# Mutating a minibinder against a DUF3990 protein

The target is a DUF3990 domain-containing protein from Clostridia, possibly just one domain of it.

Target sequence: MEYKNNMNVIYHGSHIVNEKPSIIKDRYTKDFGYGFYCTRNKDEAIAESKIYKTPVVNVYELKDISGLKVKVFEEYNEEWLDFVAGCKNGGIHDYDVVEGFTTNDEIYEDIDAYLSGNIDKVAYLKLIKEECNKRQISFHNARALSKVVFLGSHTLK

Starting minibinder: LEEIVREAEYELDYAVYYNKDRFETLVRLFKKTLNLVLSQKDEGVSKKTVAEKLKKVVEKYKERFKRIEREYKEDLKDIVEELKEALEEAAQ

Co-folded model of the target and the binder:
């Protein structure tokens, strides 16, 4: 499937075609809280989909979000760490859209150790830089999801 | 009934993937932490002190591996129990 060069395209790996995404309350907590999580990296969506029997990559156009409450983390910094730790501990934020690096529970545990003062800051930043290389964009309410417009899907073999 | 079983299959597939990623990540973190501590001998930290720190790292990660194993078993148990409950409800 081919898209215009200036089109803002995002992907979601799944087990189904998902024309009308919704906020998903997962068994496992997400780095930016409950929401619909997409990636700008098609290969990451493909990899995610392939954990299922019916791998599907859903493709969306992201419409203009300039009127929404948006948070973008460009780096692995203290602000990002505090935000992720808050969400992992059940904190709620009021952003419509969040974009930034995401991780798993084991990297999160090292983040928690940092916040408690158990690990040297320099050593910690080096360690998380090597492990935090995925970026996701998350949509946290219906207002945000209204900007996510289905373009099509690919069922993979 | 097919939808109930299909949902359980998807939950199982994701739980396996999620916990496999946890174990692999923990192995990488363990190796990196051991090497970080070991490198302190080149910074003037005594062999005895480095050895004591390495032992503490091993103990910490041993407990983390045990916790992941326990949580993985609980996730699978919960999914199976949810499937059982859904099937019982559908049979009424």
């Amino acid at each position: 499937m081919e898209y215009k060069n200036n089109m803002n395209v995002i992907y979601h790996g799944s087990h189904i075609v998902n024309e009308k995404p919704s906020i998903i309350k997962d068994r496992y907590t997400k780095d930016f809280g409950y929401g619909f999580y997409c990636t700008r990296n098609k290969d990451e969506a493909i990899a995610e989909s392939k954990i299922y029997k019916t791998p599907v990559v859903n493709v969306y156009e992201l419409k203009d979000i300039s009127g929404l409450k948006v948070k973008v983390f460009e780096e692995y910094n203290e602000e990002w760490l505090d935000f992720v730790a808050g969400c992992k501990n059940g904190g709620i934020h009021d952003y419509d859209v969040v974009e930034g690096f995401t991780t798993n529970d084991e990297i999160y545990e090292d983040i928690d150790a940092y916040l408690s003062g158990n690990i040297d800051k320099v050593a910690y930043l080096k360690l998380i830089k090597e492990e935090c290389n995925k970026r996701q964009i998350s949509f946290h309410n219906a207002r945000a999801l209204s900007k996510v417009v289905f373009l099509g899907s690919h069922t993979l073999k | 009934l097919e939808e109930i079983v299909r949902e359980a299959e998807y939950e199982l597939d994701y739980a396996v993937y999620y916990n496999k990623d946890r174990f692999e990540t923990l192995v990488r973190l363990f190796k990196k932490t051991l090497n970080l501590v070991l490198s302190q001998k080149d910074e003037g930290v005594s062999k005895k002190t480095v050895a004591e720190k390495l032992k503490k790292v091993v103990e910490k990660y041993k407990e983390r591996f045990k916790r992941i194993e326990r949580e993985y078993k609980e996730d699978l148990k919960d999914i199976v129990e949810e499937l059982k409950e859904a099937l019982e409800e559908a049979a009424q």

Every structure and every effect on binding here is a computer prediction, with nothing measured.

## What comes of changing arginine 22 to histidine, leucine 36 to tyrosine and aspartate 78 to glutamate?

Predicted binding is about the same, so the starting design remains the template. On the binder's first helix, His22 trades a salt bridge with target Glu106 for a hydrogen bond to the backbone of target Asp105, while the larger Tyr36 reaches target Ile119, Ala123 and Leu127. On the second helix, Glu78 pairs with target Arg27. These gains and losses may cancel.

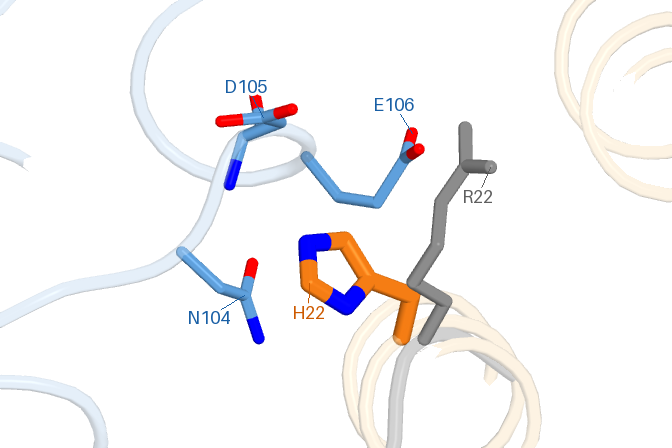
Arginine 22 to histidine beside target Asn104, Asp105 and Glu106, with the old side chain gray, the new one orange and target residues blue. Here and below, any dashes link polar atoms that lie close in one sampled model; the text goes by what most predictions agree on, which may be fewer bonds.

## How about threonine 25 to asparagine, arginine 67 to leucine and isoleucine 79 to tryptophan?

This variant is predicted to bind more weakly and is dropped. Its placement is uncertain, leaving only the old contacts as clues. Thr25 hydrogen-bonds to target Asn104, Arg67 pairs with target Glu109, and Ile79 rests against target Arg27. Lost charge or poorly fitting replacements could be responsible.

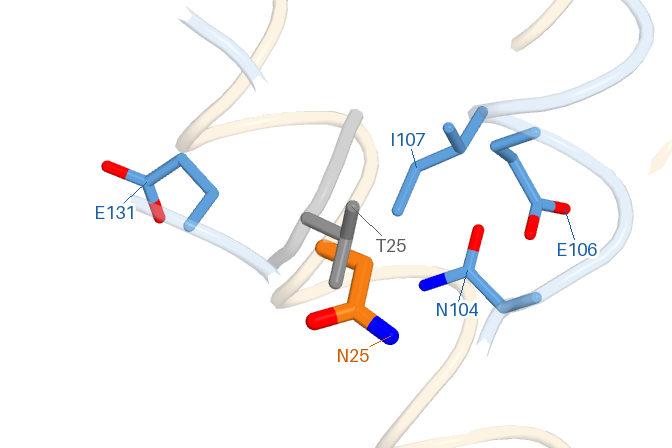
Threonine 25 to asparagine, with target Asn104, Glu106 and Ile107.

## What follows from tyrosine 14 to phenylalanine, tyrosine 17 to isoleucine and arginine 67 to glutamate?

The mutations are predicted to destabilize the complex, and no reliable arrangement emerges. In the template, which stands, Tyr14 nestles among target Tyr28, Ile51 and Tyr52, and Tyr17 also covers target Ile51. Both lose their hydroxyls and one its ring, while Glu67 may repel target Glu109.

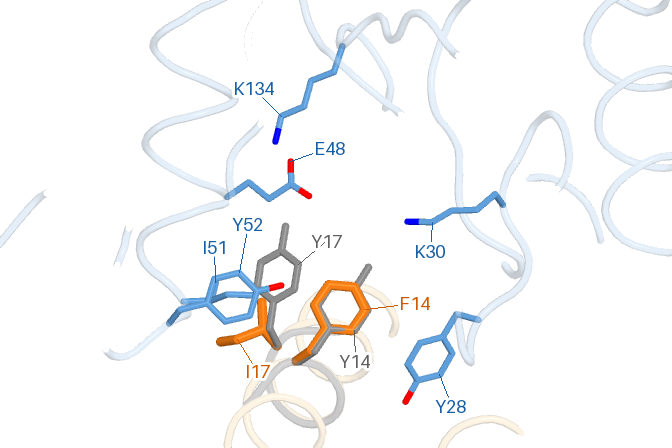
Tyrosine 14 to phenylalanine and tyrosine 17 to isoleucine, near target Tyr28, Ile51 and Tyr52.

## What do aspartate 13 to glutamate, asparagine 19 to phenylalanine and lysine 32 to tryptophan do?

This design is predicted to bind more tightly and becomes the template. All three sit on the first helix. Asp13 only grazes the target, whereas Glu13, one carbon longer, lies against target Tyr52. Trp32 exchanges salt bridges with target Glu130 and Glu131 for nonpolar contact with target Ala123 and Leu127. Phe19 finds no lasting partner. Extra packing may explain the gain, though no mutation is isolated.

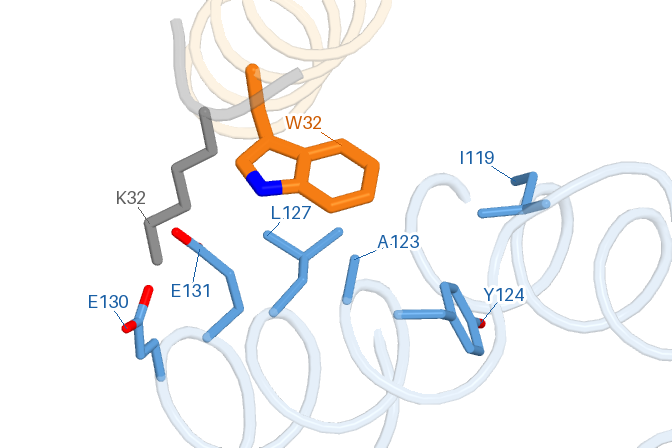
Lysine 32 to tryptophan, with target Ala123, Leu127, Glu130 and Glu131.

## And tryptophan 32 to lysine with leucine 36 to glutamate?

The pair is predicted to stabilize the complex further and is carried forward. Lys32 recovers its salt bridge to target Glu130, and binder Arg22 gains one to target Glu109. Neither side chain at position 36 touches the target consistently. Tryptophan is apparently dispensable, which suggests that the previous step owes something to its other mutations.

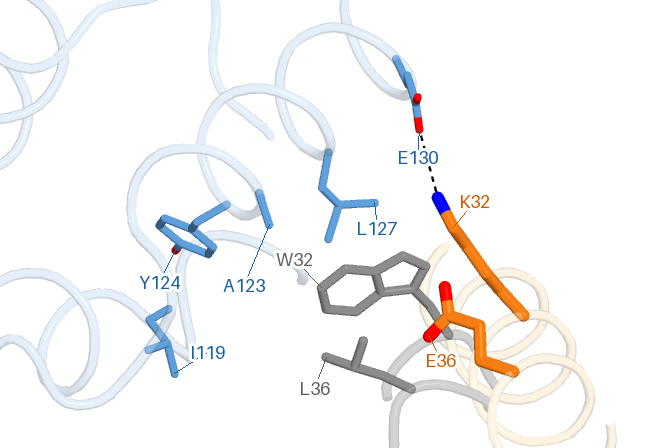
Tryptophan 32 to lysine and leucine 36 to glutamate, near target Ala123, Leu127 and Glu130.

## Where do glutamate 13 to leucine, tyrosine 18 to asparagine and arginine 28 to lysine lead?

Binding is predicted to be much weaker, with the binder's position in doubt, so the template stays. There, Tyr18 both packs against target Tyr28 and hydrogen-bonds to target Asp105, a double role that asparagine is probably too short to fill. The step also risks Glu13's contact with target Tyr52 and binder Arg28's salt bridge to target Glu131.

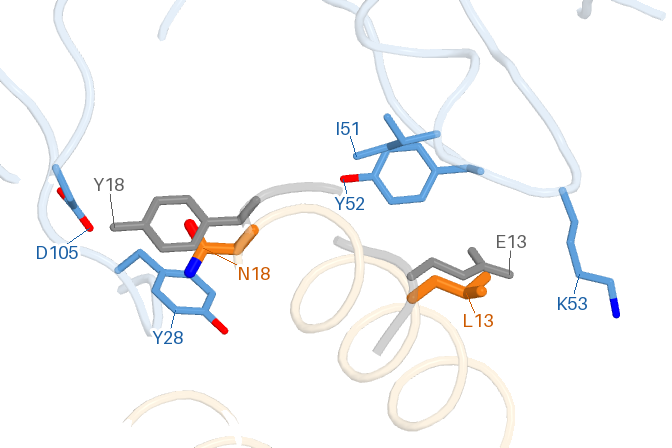
Glutamate 13 to leucine and tyrosine 18 to asparagine, with target Tyr28, Tyr52 and Asp105.

## What about tyrosine 14 to asparagine, tyrosine 18 to methionine and leucine 26 to phenylalanine?

These are predicted to destabilize the complex severely and are discarded. No trustworthy structure results, but two rings on successive helical turns are gone, both of which lie against target Tyr28 in the template. Phenylalanine might also crowd the spot where Leu26 meets target Glu106.

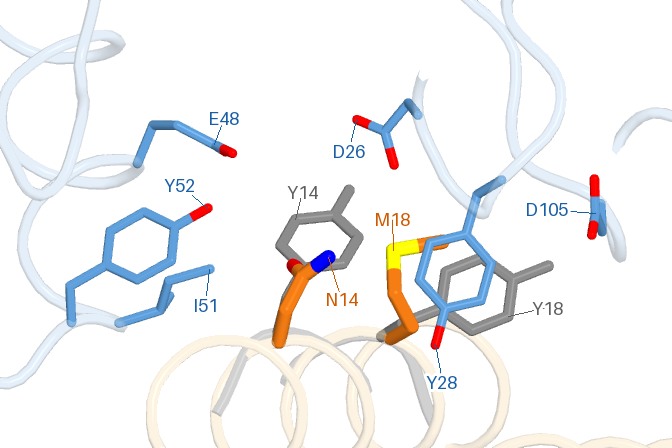
Tyrosine 14 to asparagine and tyrosine 18 to methionine, near target Tyr28, Ile51, Tyr52 and Asp105.

## How does the design take glutamate 13 to lysine, arginine 22 to leucine and isoleucine 68 to valine?

It is predicted to bind far more weakly, and the template is unchanged. Leu22 still touches target Glu106 but cannot form arginine's salt bridges with that residue and target Glu109. Lys13 only brushes target Tyr52, and binder Tyr14 loses contact with that ring. Val68 keeps isoleucine's contact with target Glu106, making it the least obvious suspect.

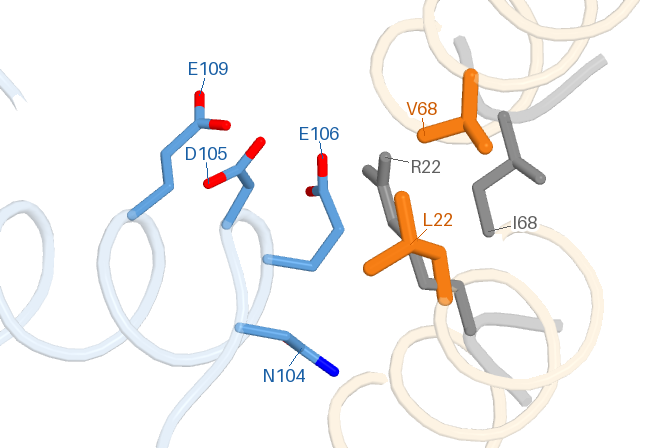
Arginine 22 to leucine and isoleucine 68 to valine, with target Asn104, Glu106 and Glu109.

## What happens with glutamate 13 to aspartate and glutamate 82 to leucine?

Weaker binding is predicted, so neither is kept. Asp13 retains the charge but scarcely reaches target Tyr52. On the second helix, Leu82 gives up a salt bridge to target Arg27. Either loss could matter.

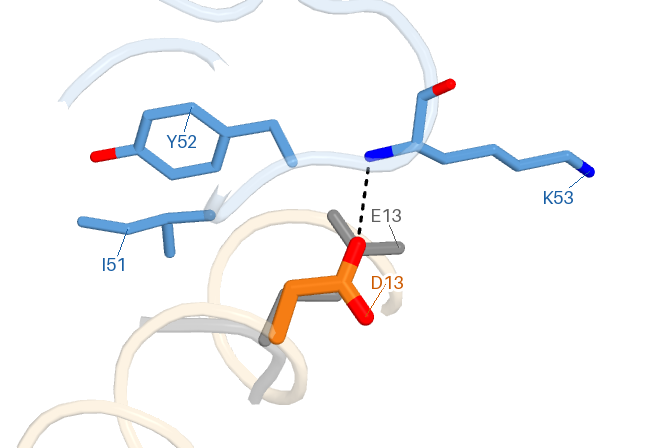
Glutamate 13 to aspartate beside target Ile51, Tyr52 and Lys53.

## What results from tyrosine 10 to valine, leucine 12 to phenylalanine and serine 39 to alanine?

The trio is predicted to stabilize the complex and forms the new template. Val10 touches target His15 and Tyr52 just as tyrosine does, while positions 12 and 39 stay clear of the target. Binder Glu9 gains a salt bridge to target Lys53. Perhaps the smaller valine lets this end of the helix settle, or alanine steadies the helix, but the contacts cannot decide.

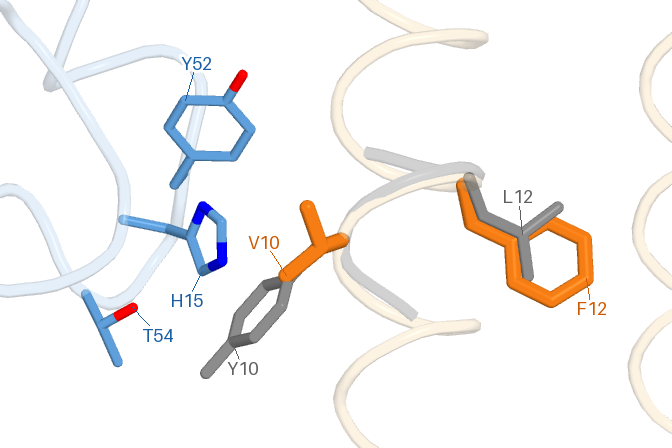
Tyrosine 10 to valine and leucine 12 to phenylalanine, near target His15, Tyr52 and Thr54.

## How do arginine 6 to asparagine and arginine 67 to glycine fare?

The variant is predicted to bind more weakly and is set aside. Despite their like charges, Arg6 lies against target Lys53, and it hydrogen-bonds to target Thr54. The shorter Asn6 holds neither contact. Gly67 forfeits the salt bridge to target Glu109 and may loosen the second helix.

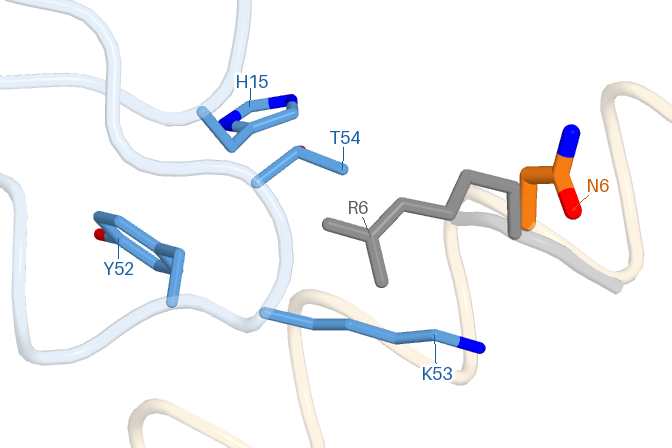
Arginine 6 to asparagine, with target Lys53 and Thr54.

## What is the effect of glutamate 13 to proline, arginine 67 to histidine and isoleucine 79 to leucine?

A large loss of stability is predicted for the complex, so the template holds. Pro13 loses glutamate's packing against target Tyr52 and Lys53. Proline also lacks the backbone NH that a helix needs, which may explain why binder Arg6, Glu11 and Tyr14 shed contacts too. His67 hardly reaches target Glu109, while Leu79 stays against target Arg27.

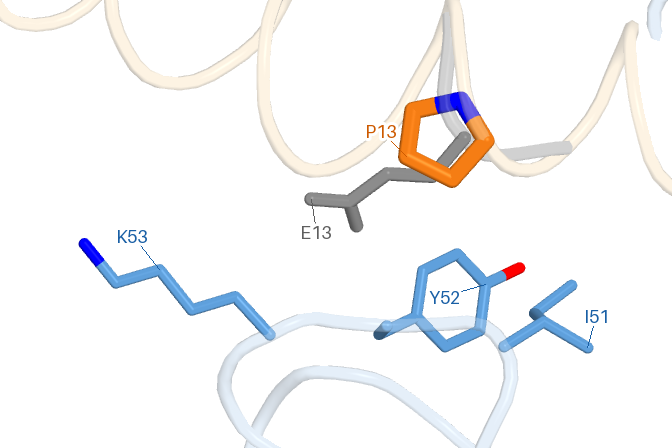
Glutamate 13 to proline beside target Ile51, Tyr52 and Lys53.

## And if the mutations are tyrosine 14 to leucine and leucine 26 to glycine?

The design is predicted to bind much more weakly and is rejected. Leu14 still meets target Tyr28 but misses target Ile51 and Tyr52, suggesting that it takes a broad ring to span this patch. Gly26 nearly loses touch with target Glu106 and may make the first helix floppier.

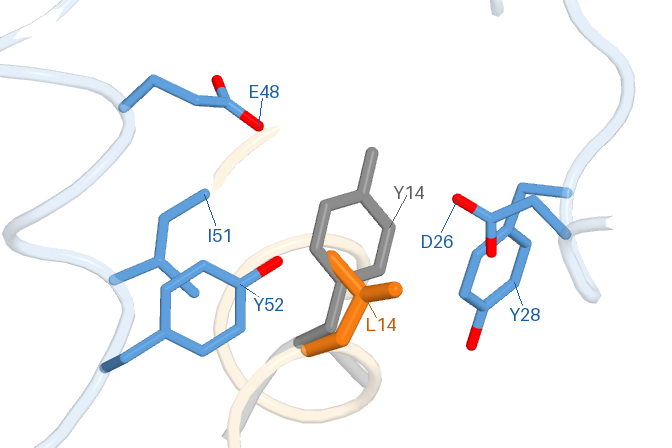
Tyrosine 14 to leucine, with target Tyr28, Ile51 and Tyr52.

## What comes of valine 10 to tyrosine, glutamate 13 to aspartate and valine 58 to isoleucine?

They are predicted to destabilize the complex and are not retained. Tyr10 adds a hydrogen bond to target Thr54, but binder Arg6 loses its own, and binder Glu9 parts from target Lys53. Asp13 again falls short of packing against target Tyr52. Position 58 has no stable target contact either way, so the two reversions seem the likelier cause.

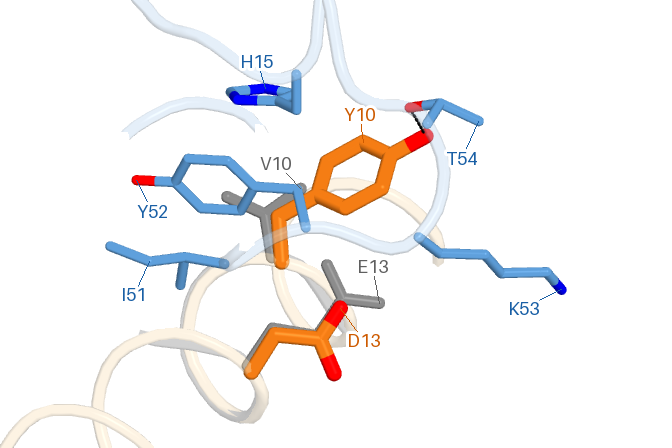
Valine 10 to tyrosine and glutamate 13 to aspartate, near target His15, Tyr52, Lys53 and Thr54.

## How about valine 10 to leucine, threonine 25 to histidine and lysine 32 to tyrosine?

Far weaker binding is predicted, leaving the template in place. Leu10 preserves valine's contacts. His25, however, hydrogen-bonds to target Asp110 instead of target Asn104, and Tyr32 gives up the salt bridge to target Glu130. Binder Arg22 also parts from target Glu109. Since an aromatic residue at 32 is tolerated in an earlier step, the bulkier His25 is a plausible culprit.

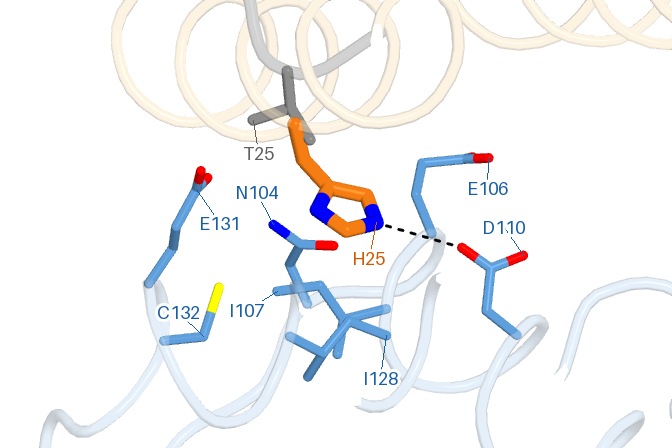
Threonine 25 to histidine, with target Asn104, Glu106, Ile107 and Asp110.

## What do valine 10 to serine, tyrosine 17 to asparagine and arginine 64 to asparagine do?

This set is predicted to destabilize the complex greatly and is dropped, with no dependable structure to inspect. In the template, Arg64 on the second helix pairs with target Glu106 and Asp110 and hydrogen-bonds to the former's backbone, a network that short, neutral asparagine is unlikely to sustain. Ser10 and Asn17 also offer less nonpolar surface to target Tyr52 and Ile51.

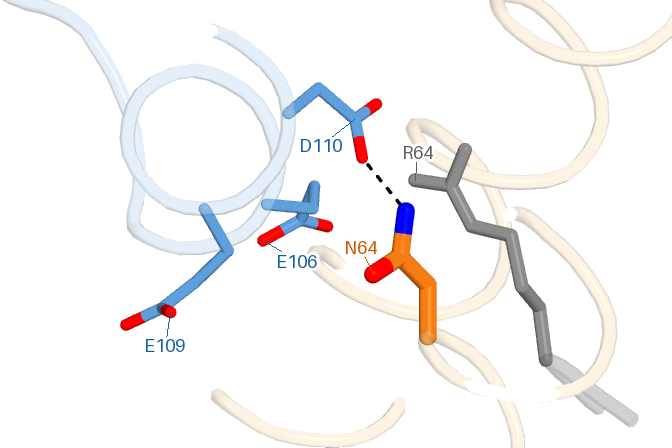
Arginine 64 to asparagine, with target Glu106, Glu109 and Asp110.

## What does this target want from a binder?

The best design is the template from the step that introduces Val10. It is predicted to bind far more tightly than the start, with a confidently modelled interface, and carries Val10, Phe12, Glu13, Phe19, Glu36 and Ala39.

Final sequence: LEEIVREAEVEFEYAVYYFKDRFETLVRLFKKTLNEVLAQKDEGVSKKTVAEKLKKVVEKYKERFKRIEREYKEDLKDIVEELKEALEEAAQ

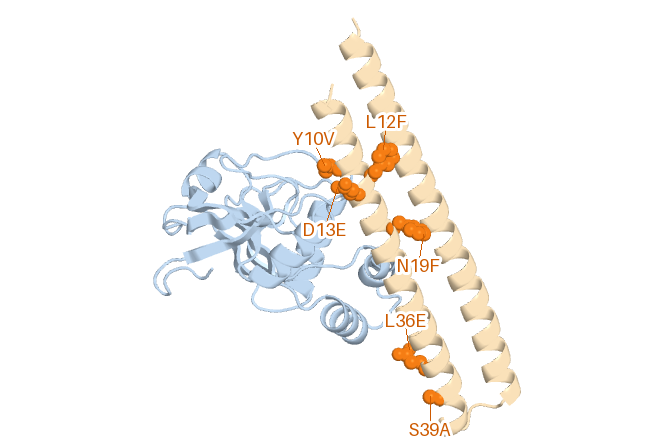
The final complex, with the target pale blue, the binder pale orange and side chains that differ from the start as orange spheres.

Because mutations come in groups, the preferences for single positions are inferences. The predictions favor tyrosines at binder positions 14, 17 and 18 to cover target Tyr28, Ile51 and Tyr52. Nearby, they favor compact valine at 10, glutamate's reach at 13, and Arg6 and Glu9 along target Lys53 and Thr54.

The target's acidic surface suits long, positive side chains: binder Arg22, Arg64 and Arg67 for target Glu106, Glu109 and Asp110, and binder Arg28 and Lys32 for target Glu131 and Glu130. Between them, small, polar Thr25 fits target Asn104, while binder Leu26 and Leu29 add packing. Target Arg27 takes the opposite charge from binder Glu11 and Glu82.

The predictions argue against shrinking the three tyrosines, stripping charge from the acidic surface's partners, enlarging position 25, or putting proline or glycine within the helices.